Fitting an antibody to a DUF1488 protein

An arginine on a helix sat at the center of the site, ringed by aromatic, aliphatic and acidic side chains from both chains of the starting antibody. It belonged to the target, a DUF1488 domain-containing protein from Oxalobacteraceae. The binder was an antibody Fv of 229 residues, and a script chose its mutations, making each new design from the best so far, here called the baseline. Every structure and binding effect described here was computed, not measured.

The target sequence: MNQQISPTLTDSGVLFTVTVDSLRHQCLIQKDALMQLTGSQPGNADLDEMTVFRSFEGKISGVARRLVAAGVQGGPLVLTRNTFAAPPVAS

The starting antibody: VH: EVQLVESGPSLVKPSQTLSLTCSVTGDSITSNFWNWIRKFPGNKLEFMGYIANRGSTFYKPSLKSRISITRDTSKNQYFLQLNSVTAEDTATYYCARGRLSSTGLPLGMGYWGQGTSVTVSS VL: DIQMTQTTSSLSASLGDGITISCRASQDILNFLNWYQQKPDGTVKLLIYYASYLQSGVPSRFSGSGSGTDYSLTISNLEQEDIATYFCQQSVPEDETFGGGTKLEIK

Predicted complex (target, then binder):
Amino acid sequence: MNQQISPTLTDSGVLFTVTVDSLRHQCLIQKDALMQLTGSQPGNADLDEMTVFRSFEGKISGVARRLVAAGVQGGPLVLTRNTFAAPPVAS
Amino acid sequence: EVQLVESGPSLVKPSQTLSLTCSVTGDSITSNFWNWIRKFPGNKLEFMGYIANRGSTFYKPSLKSRISITRDTSKNQYFLQLNSVTAEDTATYYCARGRLSSTGLPLGMGYWGQGTSVTVSS
Amino acid sequence: DIQMTQTTSSLSASLGDGITISCRASQDILNFLNWYQQKPDGTVKLLIYYASYLQSGVPSRFSGSGSGTDYSLTISNLEQEDIATYFCQQSVPEDETFGGGTKLEIK
């Protein structure tokens, strides 16, 4: 796993790590997903992505850990606006 | 069609380990998330933890030091062990299936067992 | 961690009435809120998931609404079988919590 221990702002969003079963997983939450968490309009250039991430960090990390536990993979695991959107009807 | 049935002792002595089995039909325990919940006297519900489709577990922090959730995929069963019980662990215990959305997020617990009553008493 | 409060612990209504049960979270739960019905015999049924989605097989007289920290369950056209205790539950991964329940009685 990567050795990054602190969240880092990138052009694609915020990189962070979670631990599941003693293994570290690199994750990326996209700007659009962060905007959805705050209710901000798409394309808001003034969004402070790191401040939003810190405000929701526990919940974002919890979602990421749950997805890893479910077997969702990625290098990094990407959280998109669809991750937090209303789910389709369960089958 | 999906059915969950709890089984185990109805009386456990203080300091012993409570062991319960959830027997599942109509779905594989290697899919979805499999939960344990209890209802105390006074009707308060407490989520205890789960075992996920791939075997990863989560335990409520207040229980983490004395809880274990395991499974036997060949029997399609999962288990609760709660160590060092006291009278405060007297409750009705439920197993329940939690489903995931297409994006992997929880959709609630759509199927519950009927519950099994456990009393912790001398 | 996230506390769920149902301020009304019991509620009495007549057949055919509509009622609303409230649920408040101590933090924003991002619509990860579910509603359950527990009948007097102990059986539990999921009614609403993700704040407002009706679970398959649940009558359309049940509906959910809300966002952020404030959520509601509405039951219209009450029927005798609606006698139950209703629980909200936040399901923000990973540590899920239930509200204290609202017992519905039909007079």

Antibody residues carry H: or L: for the heavy or light chain and are numbered sequentially along each chain, while target residues have no prefix. The central arginine was R66. At the start, the light chain met its helix around K59, G62 and R65, the heavy chain covered A69 and A70, and both reached the target's tail near P87.

The first design carried L:P93L, and it was predicted to bind more tightly than the starting antibody. In CDR-L3, the proline had rested against G62, V63 and R66. The leucine lay against K59 instead, and its backbone formed a hydrogen bond to R66. Proline restricts the backbone, so replacing it may have let the loop settle differently while adding a greasy partner for the lysine's hydrocarbon stem. Farther away, H:N53 gained a backbone hydrogen bond with A69, and H:R54 left G71. This became the baseline.

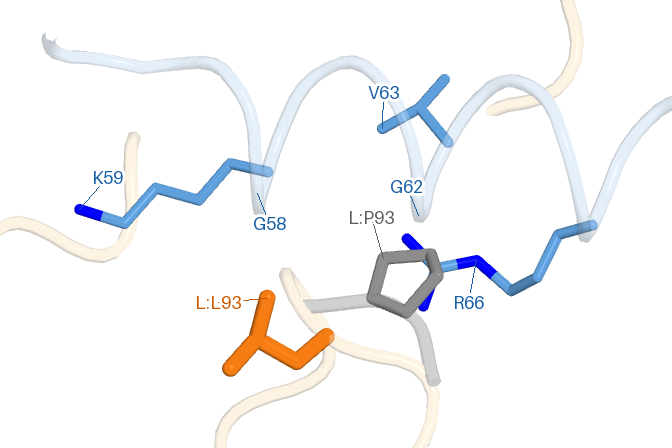
L:P93L, with the old side chain in gray, the new one in orange, and target residues G58, K59, G62, V63 and R66 in blue. Throughout, dashed lines are the polar contacts of just the one model drawn; a bond that most other predictions lack is treated as absent in the text.

Next came L:Y50I: in the prediction, on par with the baseline. The CDR-L2 tyrosine had hydrogen bonded to the backbone of F84 and lain along A85, A86 and P87, whereas isoleucine reached only A86. The contacts did not explain why losing so much cost so little. The tyrosine stayed.

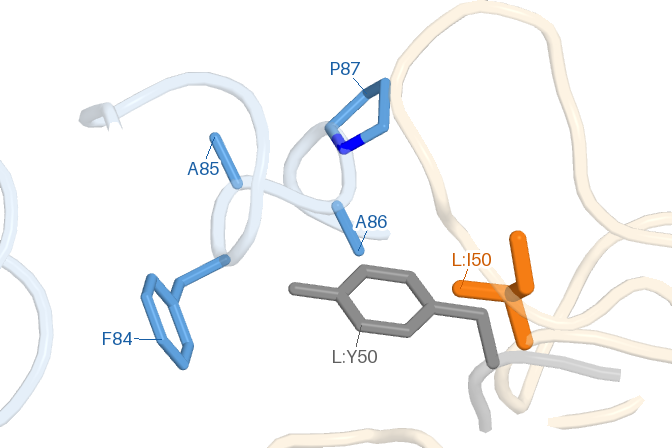
L:Y50I beside target residues F84, A85, A86 and P87.

Predicted affinity after H:F33Y stood below that of the baseline. The phenylalanine in CDR-H1 had covered R66, A69 and A70. Tyrosine gave up that packing for a hydrogen bond to the backbone of R66, and the backbone bonds from H:N53 to A69 and from L:L93 to R66 disappeared. Making room for the hydroxyl probably shifted a ring that had suited this flat, alanine-rich patch. The mutation was dropped.

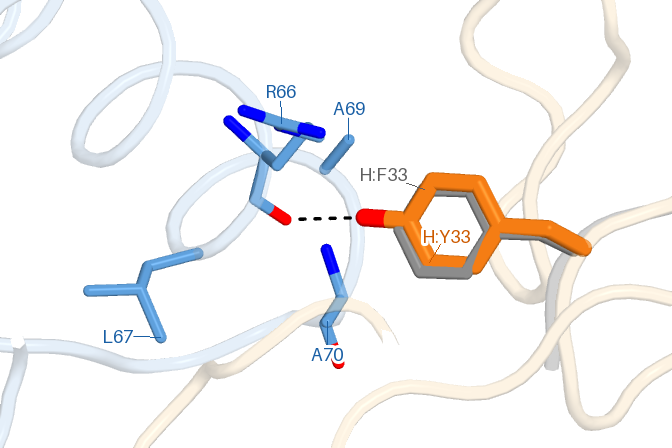
H:F33Y with target residues R66, L67, A69 and A70.

Set against the baseline, H:T103S left computed affinity about where it was. Threonine and serine at this CDR-H3 position each touched N82 and hydrogen bonded to its backbone. The threonine's extra methyl group apparently added little, and the baseline was kept.

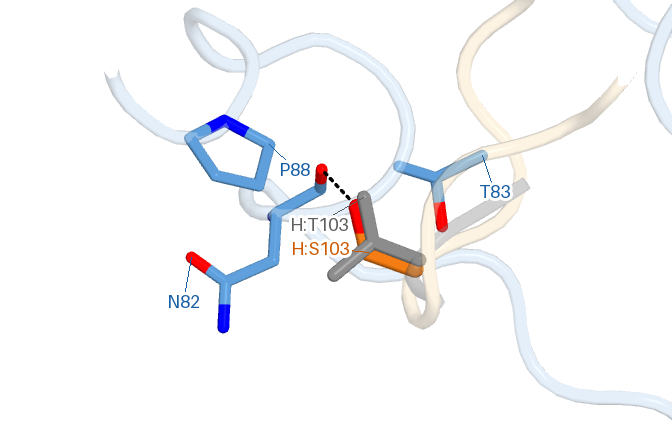
H:T103S near target residues N82, T83 and P88.

The mutation evaluated next was H:S102A, and the modelled binder was about as tight as the baseline. The serine, also in CDR-H3, had only grazed P88, and alanine made no lasting contact. With so little resting on the hydroxyl, there was presumably little to lose. The change was not adopted.

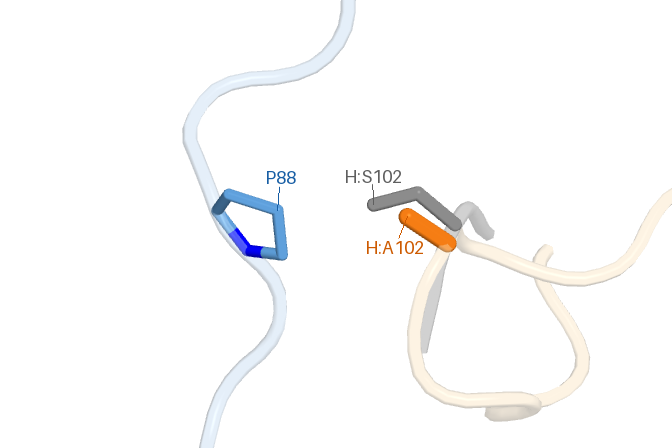
H:S102A and target residue P88.

L:S91D+L:L93W in CDR-L3: a far poorer predicted binder than the baseline. Both positions kept their backbone hydrogen bonds to R66, but the tryptophan sat against G58 where leucine had met K59. Between them, L:V92 lost its own backbone bond to R66, and H:N53 lost its bond with A69. The bulky ring may have distorted the loop, or the aspartate may have been costly to shield from water. Since they arrived together, neither could be singled out, and both were discarded.

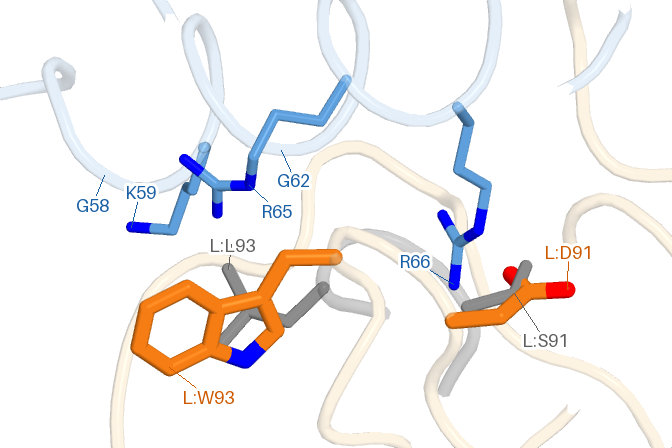
L:S91D+L:L93W with target residues G58, K59, G62, R65 and R66.

After H:N53P, computed affinity stood above the baseline's. The asparagine in CDR-H2 had hydrogen bonded to the backbones of A69 and A70, while proline kept only the packing against A70. Its neighbor H:R54 took over the backbone bond with A69 and returned to G71. The gain came even though H:S56 let go of D21 and A69, and L:L93 lost its bond to R66. One reading is that proline held the loop in a shape suited to the end of the helix. This design became the baseline.

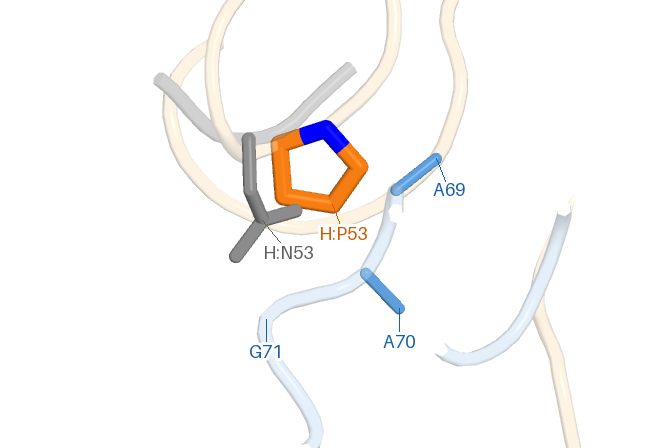
H:N53P beside target residues A69, A70 and G71.

From that new baseline, H:P53Q lowered predicted affinity. Glutamine still touched A70 and added a hydrogen bond to its backbone, but H:R54 lost its backbone bond with A69. Asparagine and glutamine had now both bonded to A70 and both fared worse than proline, suggesting that loop shape mattered more here than a polar side chain. Proline stayed.

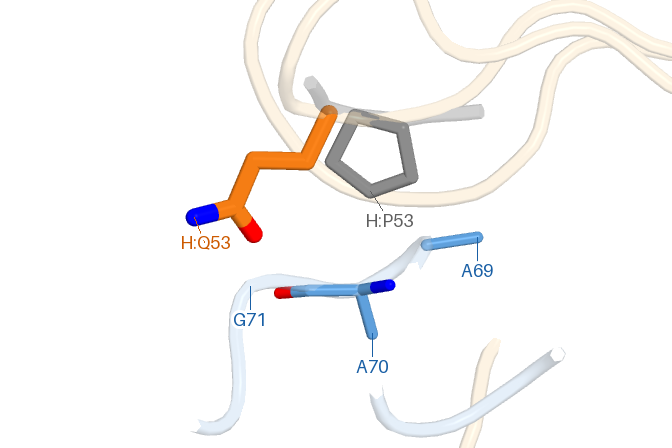
H:P53Q beside target residues A69, A70 and G71.

The next design carried L:S91T and was expected to bind about as tightly as the baseline. Position L:91 held R66 through its backbone, which threonine did just as serine had. L:L93 regained its bond to R66 while L:E94 stopped leaning on that arginine. The extra methyl seemed to be tolerated without helping, and serine was retained.

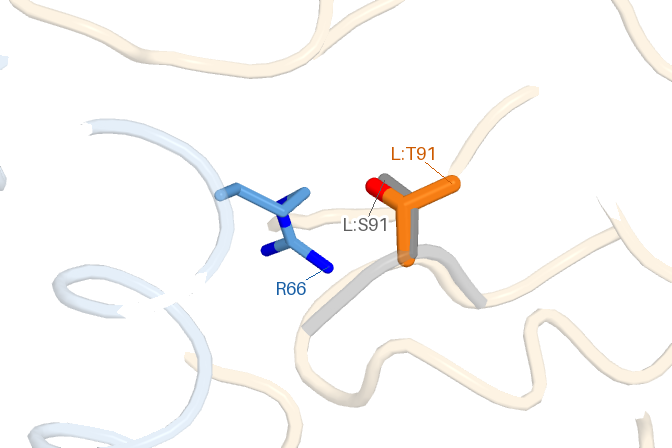
L:S91T and target residue R66.

Then H:A52Q: computed to be a far poorer binder than the baseline. Both side chains at this CDR-H2 position touched A69, but with glutamine there, H:F33 lost contact with A69 and H:R54 lost its backbone bond to it. Restored hydrogen bonds from H:S56 to D21 and from L:L93 to R66 did not make up the difference. The longer side chain probably crowded its neighbors off the helix. Alanine was kept.

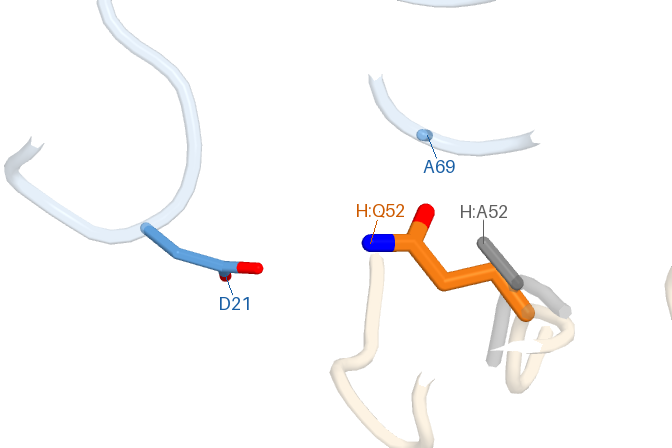
H:A52Q with target residues D21 and A69.

Modelled affinity after H:S101D+L:V92I stood level with that of the baseline. H:S101 had made no stable contact, and the aspartate merely brushed P87. In CDR-L3, isoleucine did what valine had done, resting on K59 and bonding to R66 through its backbone, while L:L30 slipped off K59. The interface had changed little, and the pair was set aside.

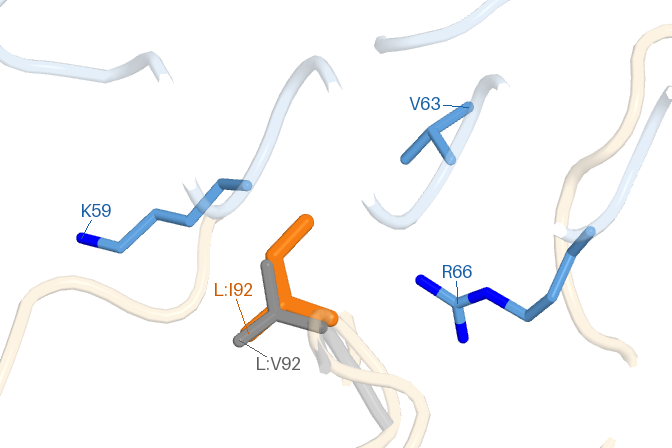
L:V92I with target residues K59, V63 and R66.

Relative to the baseline, L:E94S sharply lowered predicted affinity. The CDR-L3 glutamate had lain against R65 and R66 and formed a salt bridge with R65. Serine is short and uncharged, so losing that charge pairing was the likely cause. The mutant could not be placed on the target reliably, however, which left its contacts unknown and the explanation tentative. Glutamate stayed.

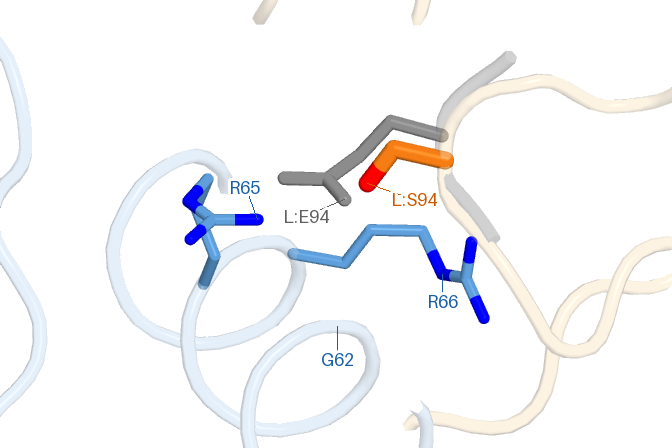
L:E94S with target residues G62, R65 and R66.

It was H:R54S that came next, giving a binder predicted to be about as tight as the baseline. Arginine had touched G71, whereas serine lay against A69 and offered its hydroxyl to that residue's backbone. Both kept the backbone-to-backbone bond with A69, which may be why such different side chains were interchangeable. The arginine remained.

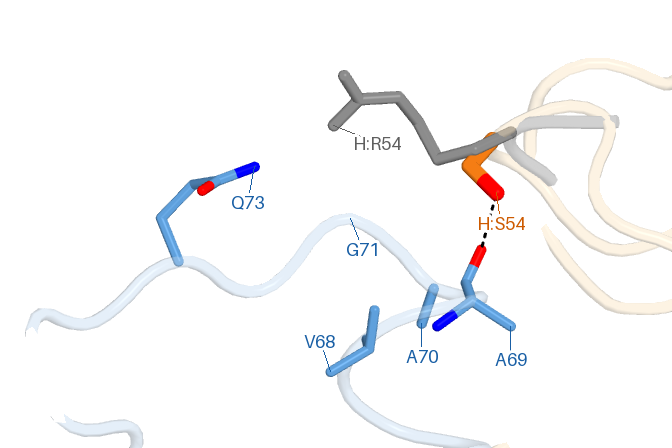
H:R54S among target residues V68, A69, A70, G71 and Q73.

H:S102L in CDR-H3: expected to be on par with the baseline. Neither serine nor leucine held a steady contact with the target. Together with the earlier alanine, this suggested that the position had little to grip, whatever the size of its side chain. Serine was left in place.

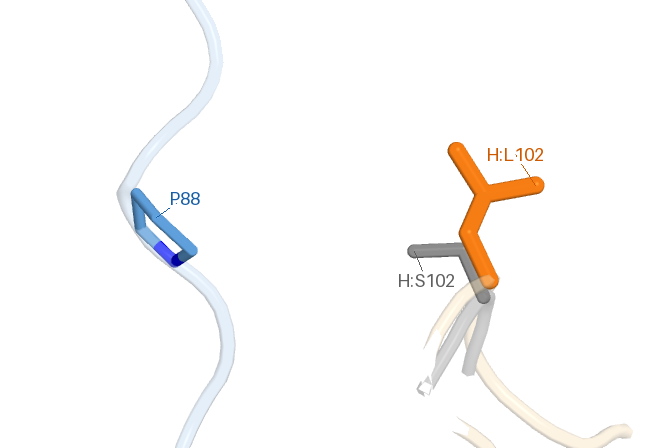
H:S102L and target residue P88.

With H:T103I+L:V92I, predicted affinity rose above the baseline's. H:I103 gave up the threonine's hold on N82 and settled against L67 and T83. Nearby, H:L105 moved from P87 onto V63 and L67, and H:P106 met R66. L:I92 kept the valine's contacts, while L:L30 left K59 and L:E94 lost its packing against R65. Better burial of nonpolar surface by CDR-H3 was a plausible cause, especially as the earlier pair containing L:V92I had brought no gain, but neither mutation was tested alone. Both entered the baseline.

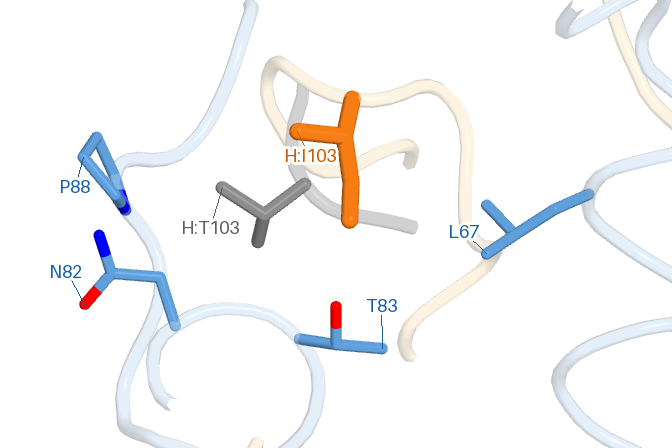
H:T103I with target residues L67, N82, T83 and P88.

Against that baseline, L:L30Y+L:L93Q lowered computed affinity by a wide margin. L:L30 in CDR-L1 had nestled against the hydrophobic L37 and F56, and tyrosine lay over G58 and K59 instead. L:Q93 made a backbone bond to R66 but lost the leucine's contact with K59. The effects reached the heavy chain, where H:F33 left R66 and H:R54 left A69, and new contacts, including a salt bridge from L:E96 to R66, did not compensate. The whole antibody seemed to have shifted, though either mutation could have been responsible. Neither was kept.

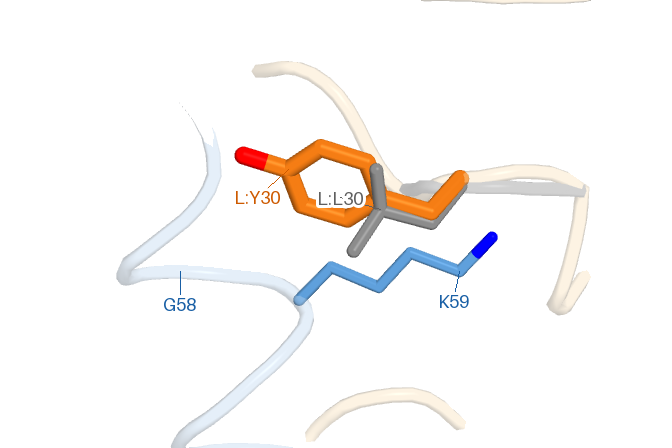
L:L30Y near target residues G58 and K59, with the old binder laid onto the new pose.

The best design overall was therefore H:N53P+H:T103I+L:V92I+L:P93L. It was predicted to bind far better than the starting antibody, and its interface was modelled with confidence.

Its sequence: VH: EVQLVESGPSLVKPSQTLSLTCSVTGDSITSNFWNWIRKFPGNKLEFMGYIAPRGSTFYKPSLKSRISITRDTSKNQYFLQLNSVTAEDTATYYCARGRLSSIGLPLGMGYWGQGTSVTVSS VL: DIQMTQTTSSLSASLGDGITISCRASQDILNFLNWYQQKPDGTVKLLIYYASYLQSGVPSRFSGSGSGTDYSLTISNLEQEDIATYFCQQSILEDETFGGGTKLEIK

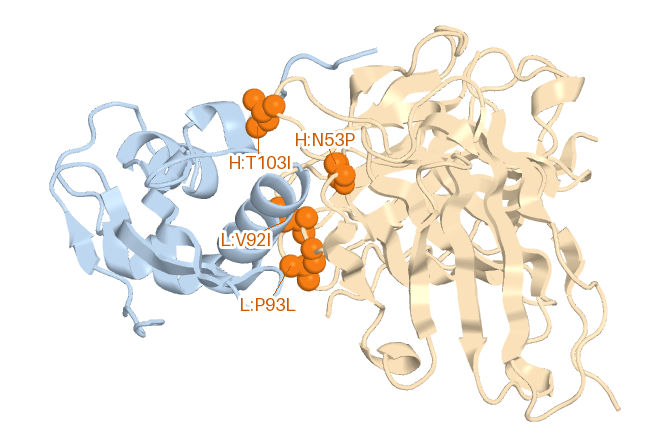
The whole final complex, with the target in pale blue, the binder in pale orange, and the side chains that differ from the start as orange spheres.

Around R65 and R66, the predictions favored a CDR-L3 that held R66 through the backbone of L:91 and L:92 and offered R65 a glutamate from L:94. On either side they favored nonpolar packing: leucine at L:93 against K59, phenylalanine at H:33 over R66, A69 and A70, and a small alanine at H:52 followed by proline at H:53 at the helix end. Leucine at L:30 against L37 and F56, and isoleucine at H:103 against L67 and T83, fitted the same picture, though the evidence for each came from paired mutations. Positions L:50, H:54 and H:102 tolerated the substitutions tried.

The predictions disfavored removing the charge at L:94, putting glutamine at H:52 or H:53, adding a hydroxyl at H:33, and the paired changes that brought a bulky or polar residue to L:93. A new hydrogen bond was no guarantee of progress on this target, where close nonpolar contact and well-placed loop backbones appeared to count for more.